# Designing a minibinder against a DUF2513 domain

A surface that mixes aromatic rings with polar and charged groups poses a double problem. A binder must cover the rings closely enough to displace water, yet compensate any polar group that it buries. The largely helical site studied here, on a DUF2513 domain-containing protein from Inquilinus limosus, presented that mixture to a 67-residue minibinder. All structures and outcomes below were predicted by computer, and none was tested in the laboratory.

Target sequence: MTADLQFDHFNAIALKVFALLYGAFPNPIDLDFDDLGLLHDDELPQTELAYNTTFWLEQNGLLTVTNYYNDRPREITEALEVRLSMQGLIALQEVPRSAPSGKTLGEQMVDVANADSRDTLQDKASGLVSGLLTAFRPR

Starting binder: PSKMTPEEAFEANKEAYKNGDEEALERLADIVLEDPDRYFYPMLTFLLEESPESFEAFRRVLAEKAQ

Structure prediction before any mutation:
């Protein structure tokens, strides 16, 4: 798998995870890594990409996970009781200067996820995720 | 460059990028493309810690080189 495709999937999965967390805040959620794929590319190991993305986000302090579970050998398939960190929530509440309606990053991610559109996701995910990561760790 | 291991080159170019060498981003993309399993997530961590505004720039450089 090329690194550019890995980056596209990172952005799509991260957007979906944050949309679910923002929409559920302050309640925790469970993530099913078999169901997070938004690009519908059967050539990629989407469960593994979803786990790796979620784990990276946790390791860098954007969310917390109480437990990871595997219901198949050698594959982590779920994250349980996932919550936004304080810093992740603060970043999602940022209203970017370019926001067309004054919406927060979190609201925009929810809108993109709810559109359920590959074209919308491909057009928006990298910019929204990059904006979130910039807001999380500003210069 | 043939004298450095990929690991040494990755560290050196991260340091160069921190010090303002914008061409180091292209060299980092080359390293990540050659061995993404080893360098993709460490590169994202570096960007988050040192230059979060460069996430989109790095993505574009990777995409251009992968053509």
């Amino acid at each position: 798998m090329t690194a550019d495709l890995q980056f596209d999937h990172f952005n799509a999965i991260a957007l979906k995870v944050f949309a679910l967390l923002y929409g559920a805040f302050p309640n925790p959620i469970d993530l099913d890594f078999d169901d997070l794929g938004l690009l519908h590319d059967d050539e990629l190991p989407q469960t593994e990409l979803a786990y790796n993305t979620t784990f990276w986000l946790e390791q860098n302090g954007l969310l917390t996970v109480t437990n990871y579970y595997n219901d198949r050998p050698r594959e982590i398939t779920e994250a349980l009781e996932v919550r936004l960190s304080m810093q992740g929530l603060i970043a999602l509440q940022e209203v970017p200067r370019s926001a067309p309606s004054g919406k927060t990053l979190g609201e925009q991610m929810v809108d993109v996820a709810n559109a359920d559109s590959r074209d919308t996701l491909q057009d928006k995910a990298s910019g929204l995720v990059s904006g979130l990561l910039t807001a999380f760790r500003p210069r | 460059p043939s004298k450095m291991t990929p690991e040494e080159a990755f560290e050196a170019n991260k340091e160069a990028y921190k010090n303002g060498d914008e061409e180091a981003l292209e060299r980092l993309a080359d390293i990540v493309l050659e061995d993404p399993d080893r360098y993709f997530y460490p590169m994202l961590t570096f960007l988050l810690e040192e230059s979060p505004e460069s996430f989109e720039a790095f993505r574009r450089v990777l995409a251009e080189k992968a053509q």

In the starting model, binder helix 3 lay against the target's F7, F10, W56 and L133, while helix 4 covered F7 from another side and reached S126 and T134. Each round altered the incumbent, the best design up to that point.

## Binder helices 4 and 2

Round 1 introduced V61L in helix 4, and the variant was predicted to bind far better. Neither valine nor leucine kept a steady contact with the target. Elsewhere, binder E56 gained packing against target S126 and a hydrogen bond to the G127 backbone, binder L48 reached target P138, and binder F58 left target F7. Leucine favors helices more than valine does, so it may have steadied helix 4 and acted indirectly. The substitution was kept.

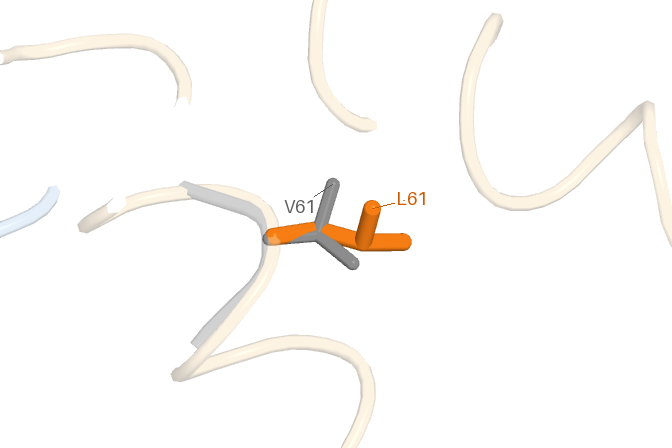
V61L, with the old side chain in gray and the new in orange; target residues, blue in the close-ups, are too distant to appear here. Only one of the repeated predictions is pictured each time, with dashes for its possible hydrogen bonds; the text goes by what most predictions agree on, which may be fewer bonds.

Round 2 paired R59E with L62F in helix 4, a combination predicted to be harmless but no improvement. Arginine had rested against target F7 and S126; glutamate stayed on F7 and hydrogen-bonded to N11 and S126. Phenylalanine retained the leucine's contacts with target A3 and F7 but not D4, and binder E56 lost its hold on S126. Gains and losses may have cancelled, and the incumbent stood.

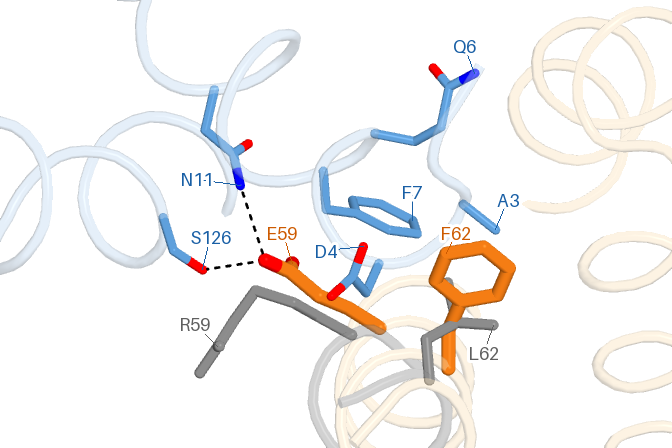
R59E and L62F with target A3, D4, Q6, F7, N11 and S126.

In round 3, I31V in helix 2 was predicted to be helpful and was adopted. Neither side chain touched the target steadily, although binder L48 shifted from target P138 to R137. The contacts did not explain the gain.

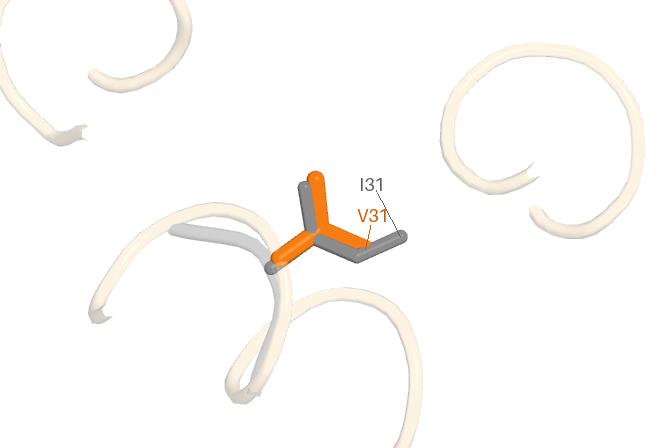
I31V, with no target residue near enough to be drawn.

## The binder face opposite target F7 and W56

Round 4 combined T45L in helix 3 with L62W in helix 4, and the pair was expected to hurt badly. The variant could not be placed reliably on the target. In the incumbent, threonine hydrogen-bonded to target W56, which a leucine side chain cannot do, and L62 fitted against target A3, D4 and F7, where tryptophan may have been too bulky. Either change could have been responsible, and both were dropped.

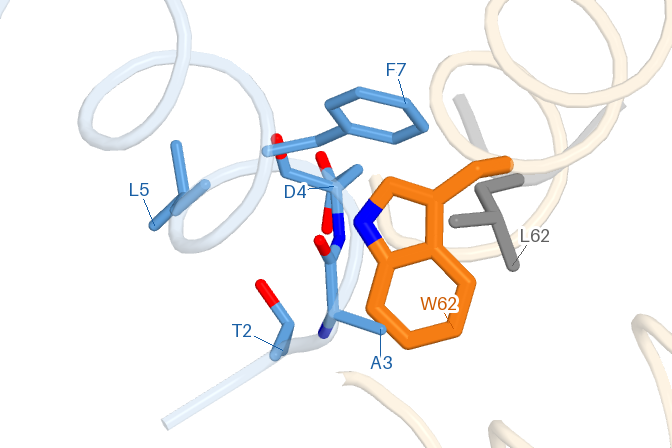
L62W, laid onto the incumbent's pose, with target T2, A3, D4, L5 and F7.

With Y41N in helix 3, the round 5 design was predicted to bind far worse. Tyrosine had lain against target N52 and W56, with a backbone-mediated hydrogen bond to the latter. The asparagine variant had no dependable binding orientation, suggesting that a short amide could not replace the ring's broad surface. Tyrosine stayed.

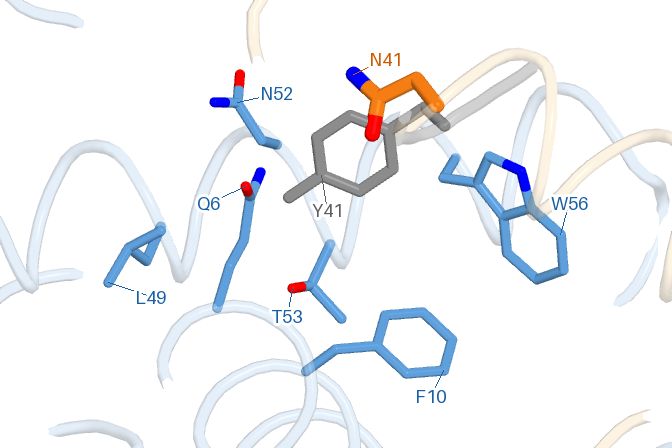
Y41N, laid onto the incumbent's pose, with target F10, N52, T53 and W56.

Round 6 brought E53F to helix 4 and was expected to make little difference. Glutamate had only grazed target T134 and R139, and phenylalanine merely brushed T134. The added ring apparently found little to bury itself against, and it was not retained.

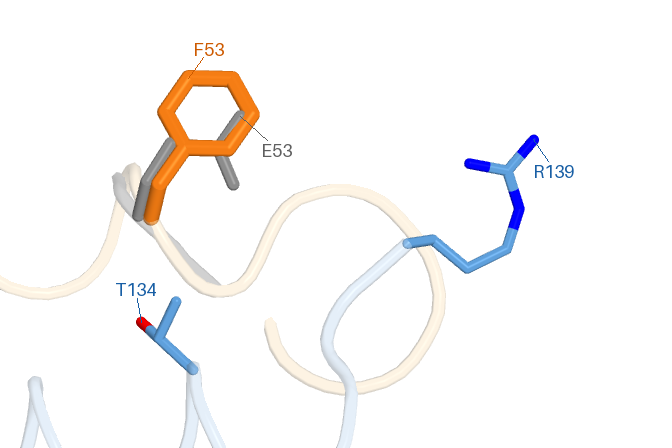
E53F with target T134 and R139.

The round 7 substitutions, F55A and R59M in helix 4, were together predicted to be very harmful. Phenylalanine had covered target F7 and L133, and arginine F7 and S126; the variant's placement was too uncertain to assign contacts. Removing the ring plausibly left a gap over nonpolar surface, but methionine's share was not isolated. Neither was kept.

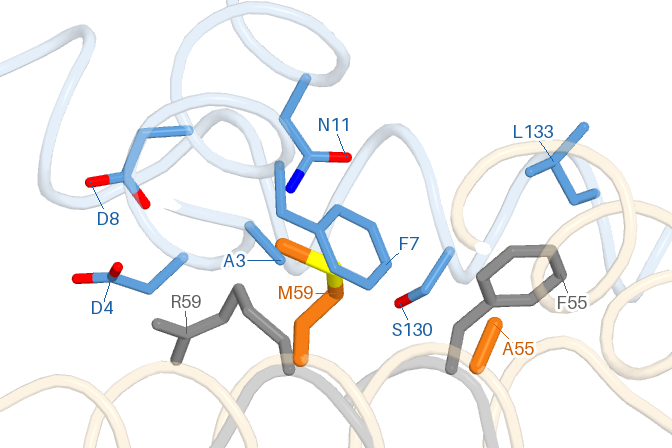
F55A and R59M, laid onto the incumbent's pose, with target F7, N11, S130 and L133.

Round 8 tested L48V in helix 3, and predicted binding was far worse. Leucine had nestled among target W56, N60, L133, F136 and R137, whereas valine yielded no trustworthy complex. Valine is also nonpolar, but it is shorter and branches next to the backbone, so it probably could not fill the same space. Leucine remained.

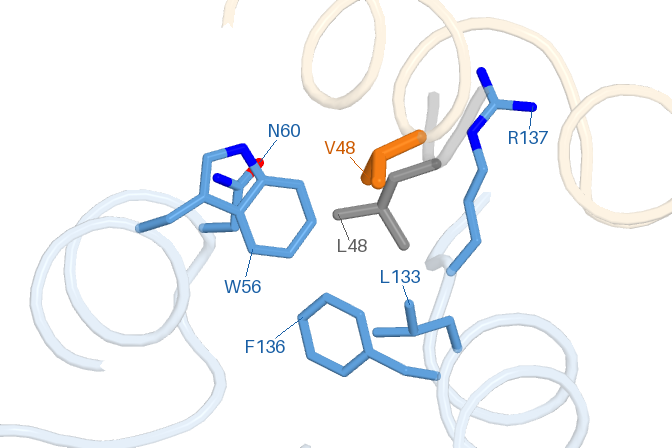
L48V with target W56, N60, L133, F136 and R137.

In round 9, F40H in helix 3 and R59N in helix 4 were jointly expected to hurt severely. F40 had spanned target Q6, F7 and F10, and R59 had also leaned on F7. No reliable arrangement emerged for the variant. A more polar ring and a shorter side chain may both have covered F7 poorly, though their effects could not be separated. The pair was discarded.

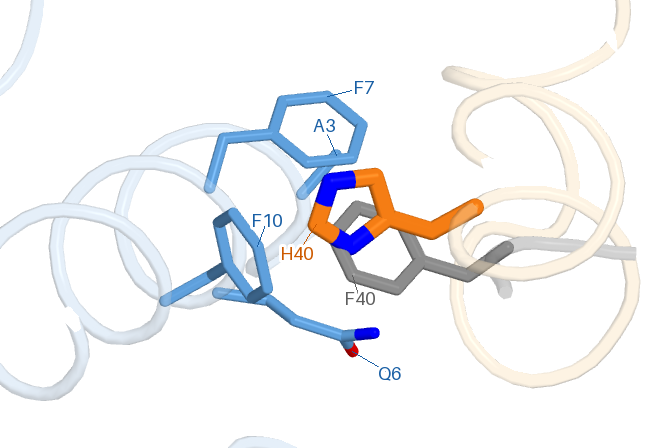
F40H with target A3, Q6, F7 and F10.

## Binder helix 4 near target D8

Round 10 joined R59E to A63K, giving a design predicted to bind better. Glutamate again kept the arginine's contact with target F7 and hydrogen-bonded to N11 and S126, although it sat near the like charge of D8. Where alanine had barely reached target D4, lysine formed a salt bridge with D8, perhaps easing that repulsion. Binder F58 replaced F55 against F7, and binder E56 released S126. The gain belonged to the pair, and both substitutions entered the incumbent.

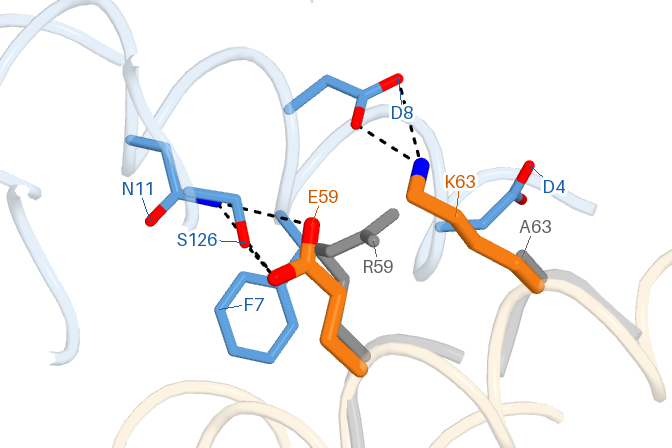
R59E and A63K with target D4, F7, D8, N11 and S126.

## The surroundings of target W56 and L133

L48N, in round 11, was predicted to be very harmful. Asparagine still touched target W56 and R137 and made hydrogen bonds to N60 and, through backbone, to R137, but it lost the leucine's packing on L133 and F136. Polar bonds apparently could not repay that loss of nonpolar burial, so the incumbent was unchanged.

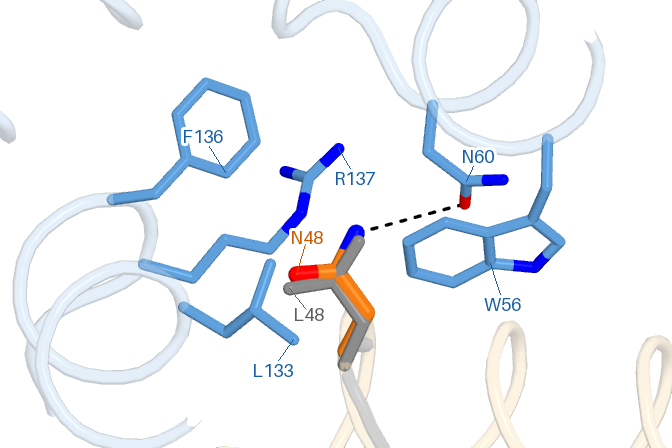
L48N with target W56, N60, L133, F136 and R137.

Round 12 combined P52Q and E59Q in helix 4, and this variant was predicted to bind worse. Proline had packed against target R137 and made a backbone hydrogen bond with T134. Q52 instead bonded to target S130 and the G127 backbone, while binder L48 lost target F136. Q59 kept the glutamate's contacts and replaced the repulsion from target D8 with a hydrogen bond. Losing proline's rigidity may have outweighed these new bonds, but neither substitution was tested alone, and neither was kept.

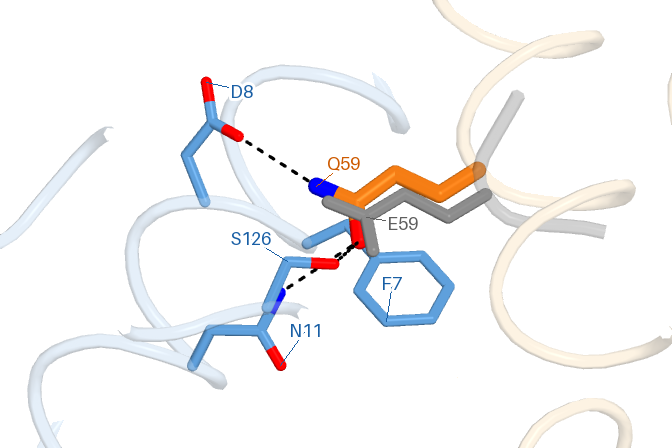
E59Q with target F7, D8, N11 and S126.

For round 13, L33V in helix 2 accompanied L48H, and the two were expected to hurt greatly. Position 33 only skimmed target A3 before and after. Histidine preserved the leucine's contacts except that with target R137. A flat, polar ring may have suited the pocket poorly despite touching most of it, although L33V could have contributed. Both were rejected.

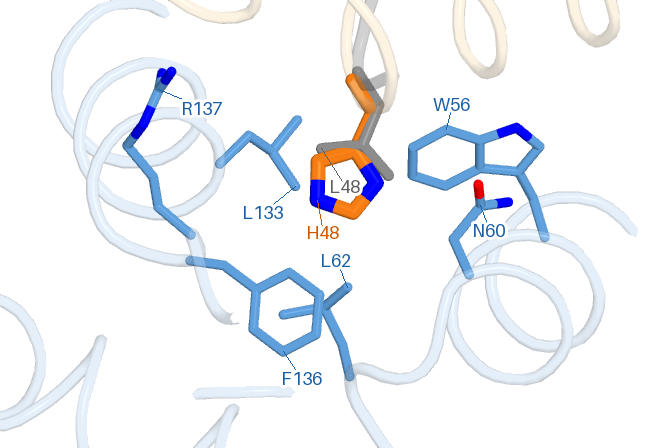
L48H with target W56, N60, L133, F136 and R137.

The L48A variant of round 14 was predicted to bind far worse. Of the leucine's partners, alanine reached only target W56, and binder P52 lost its backbone hydrogen bond with target T134. A methyl group presumably left the pocket largely empty, and leucine was retained.

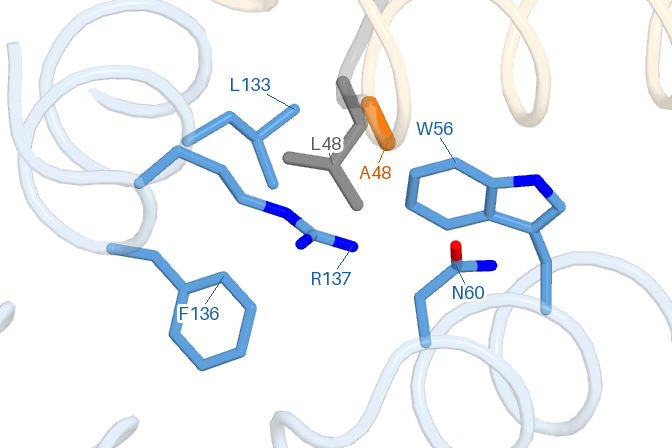
L48A with target W56, N60, L133, F136 and R137.

In round 15, Y41E was predicted to do substantial harm. Glutamate scarcely met target N52 and W56, giving up the tyrosine's packing and backbone hydrogen bond, and binder E56 lost a hydrogen bond to target S130. As with asparagine, the missing ring was the likely cause. The incumbent stood.

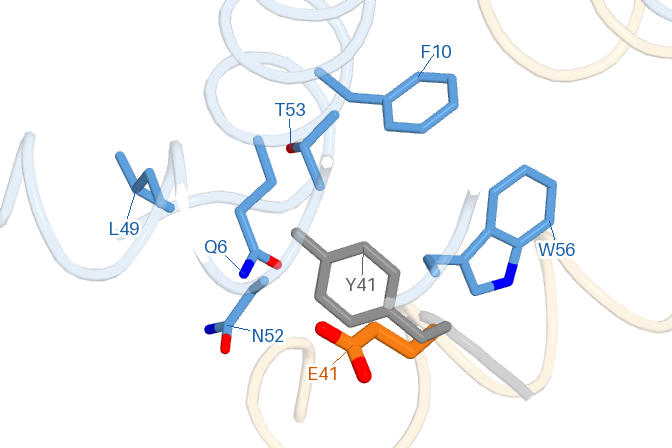
Y41E with target F10, N52, T53 and W56.

## The edge at target D4 and D8

Round 16 introduced K63Q, which was predicted to be harmless, with no clear gain. The salt bridge gave way to glancing contact with target D4 and D8; binder L62 gained packing on D4, and binder E56 lost its hydrogen bond to target S130. The salt bridge therefore seemed dispensable, which argued against crediting it alone for round 10. Lysine stayed.

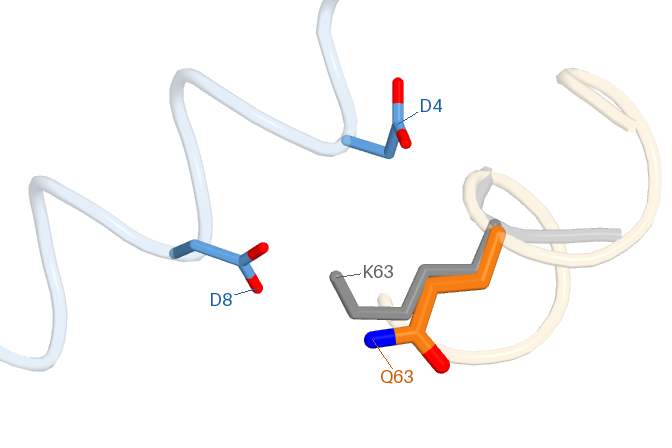
K63Q with target D4 and D8.

## The interface as a whole

The best design was that of round 10, carrying I31V, R59E, V61L and A63K. Its interface was modelled with confidence, and it was predicted to bind far better than the starting design.

Final binder: PSKMTPEEAFEANKEAYKNGDEEALERLADVVLEDPDRYFYPMLTFLLEESPESFEAFERLLKEKAQ

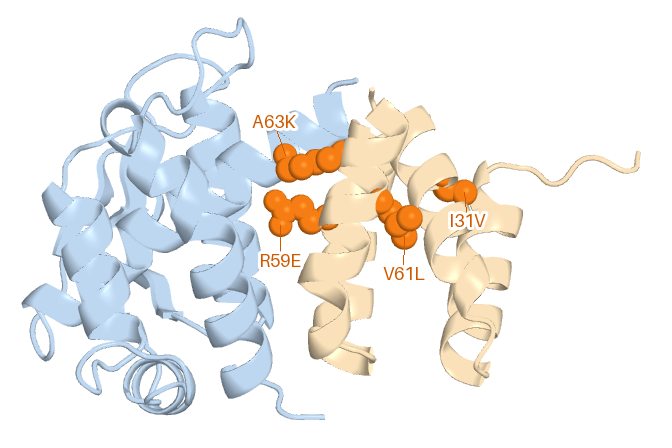
The final complex, with the target in pale blue, the binder in pale orange and the substituted side chains as orange spheres.

The predictions favored a closely fitted nonpolar core. The clearest preferences were for leucine at binder position 48, among target W56, L133 and F136, and tyrosine at 41, against target N52 and W56. Binder F40, T45, P52 and F55 also appeared worth preserving, although each was changed only alongside another residue. Binder L44, never varied, bridged target F7, F10 and W56.

Around that core, the predictions favored glutamate at binder position 59, facing target N11 and S126, together with lysine or glutamine at 63. They also favored L61 and V31, which made no steady target contact. They disfavored smaller or polar replacements at 41 and 48, even when new hydrogen bonds formed, and gave no reward for an extra aromatic ring at the margin.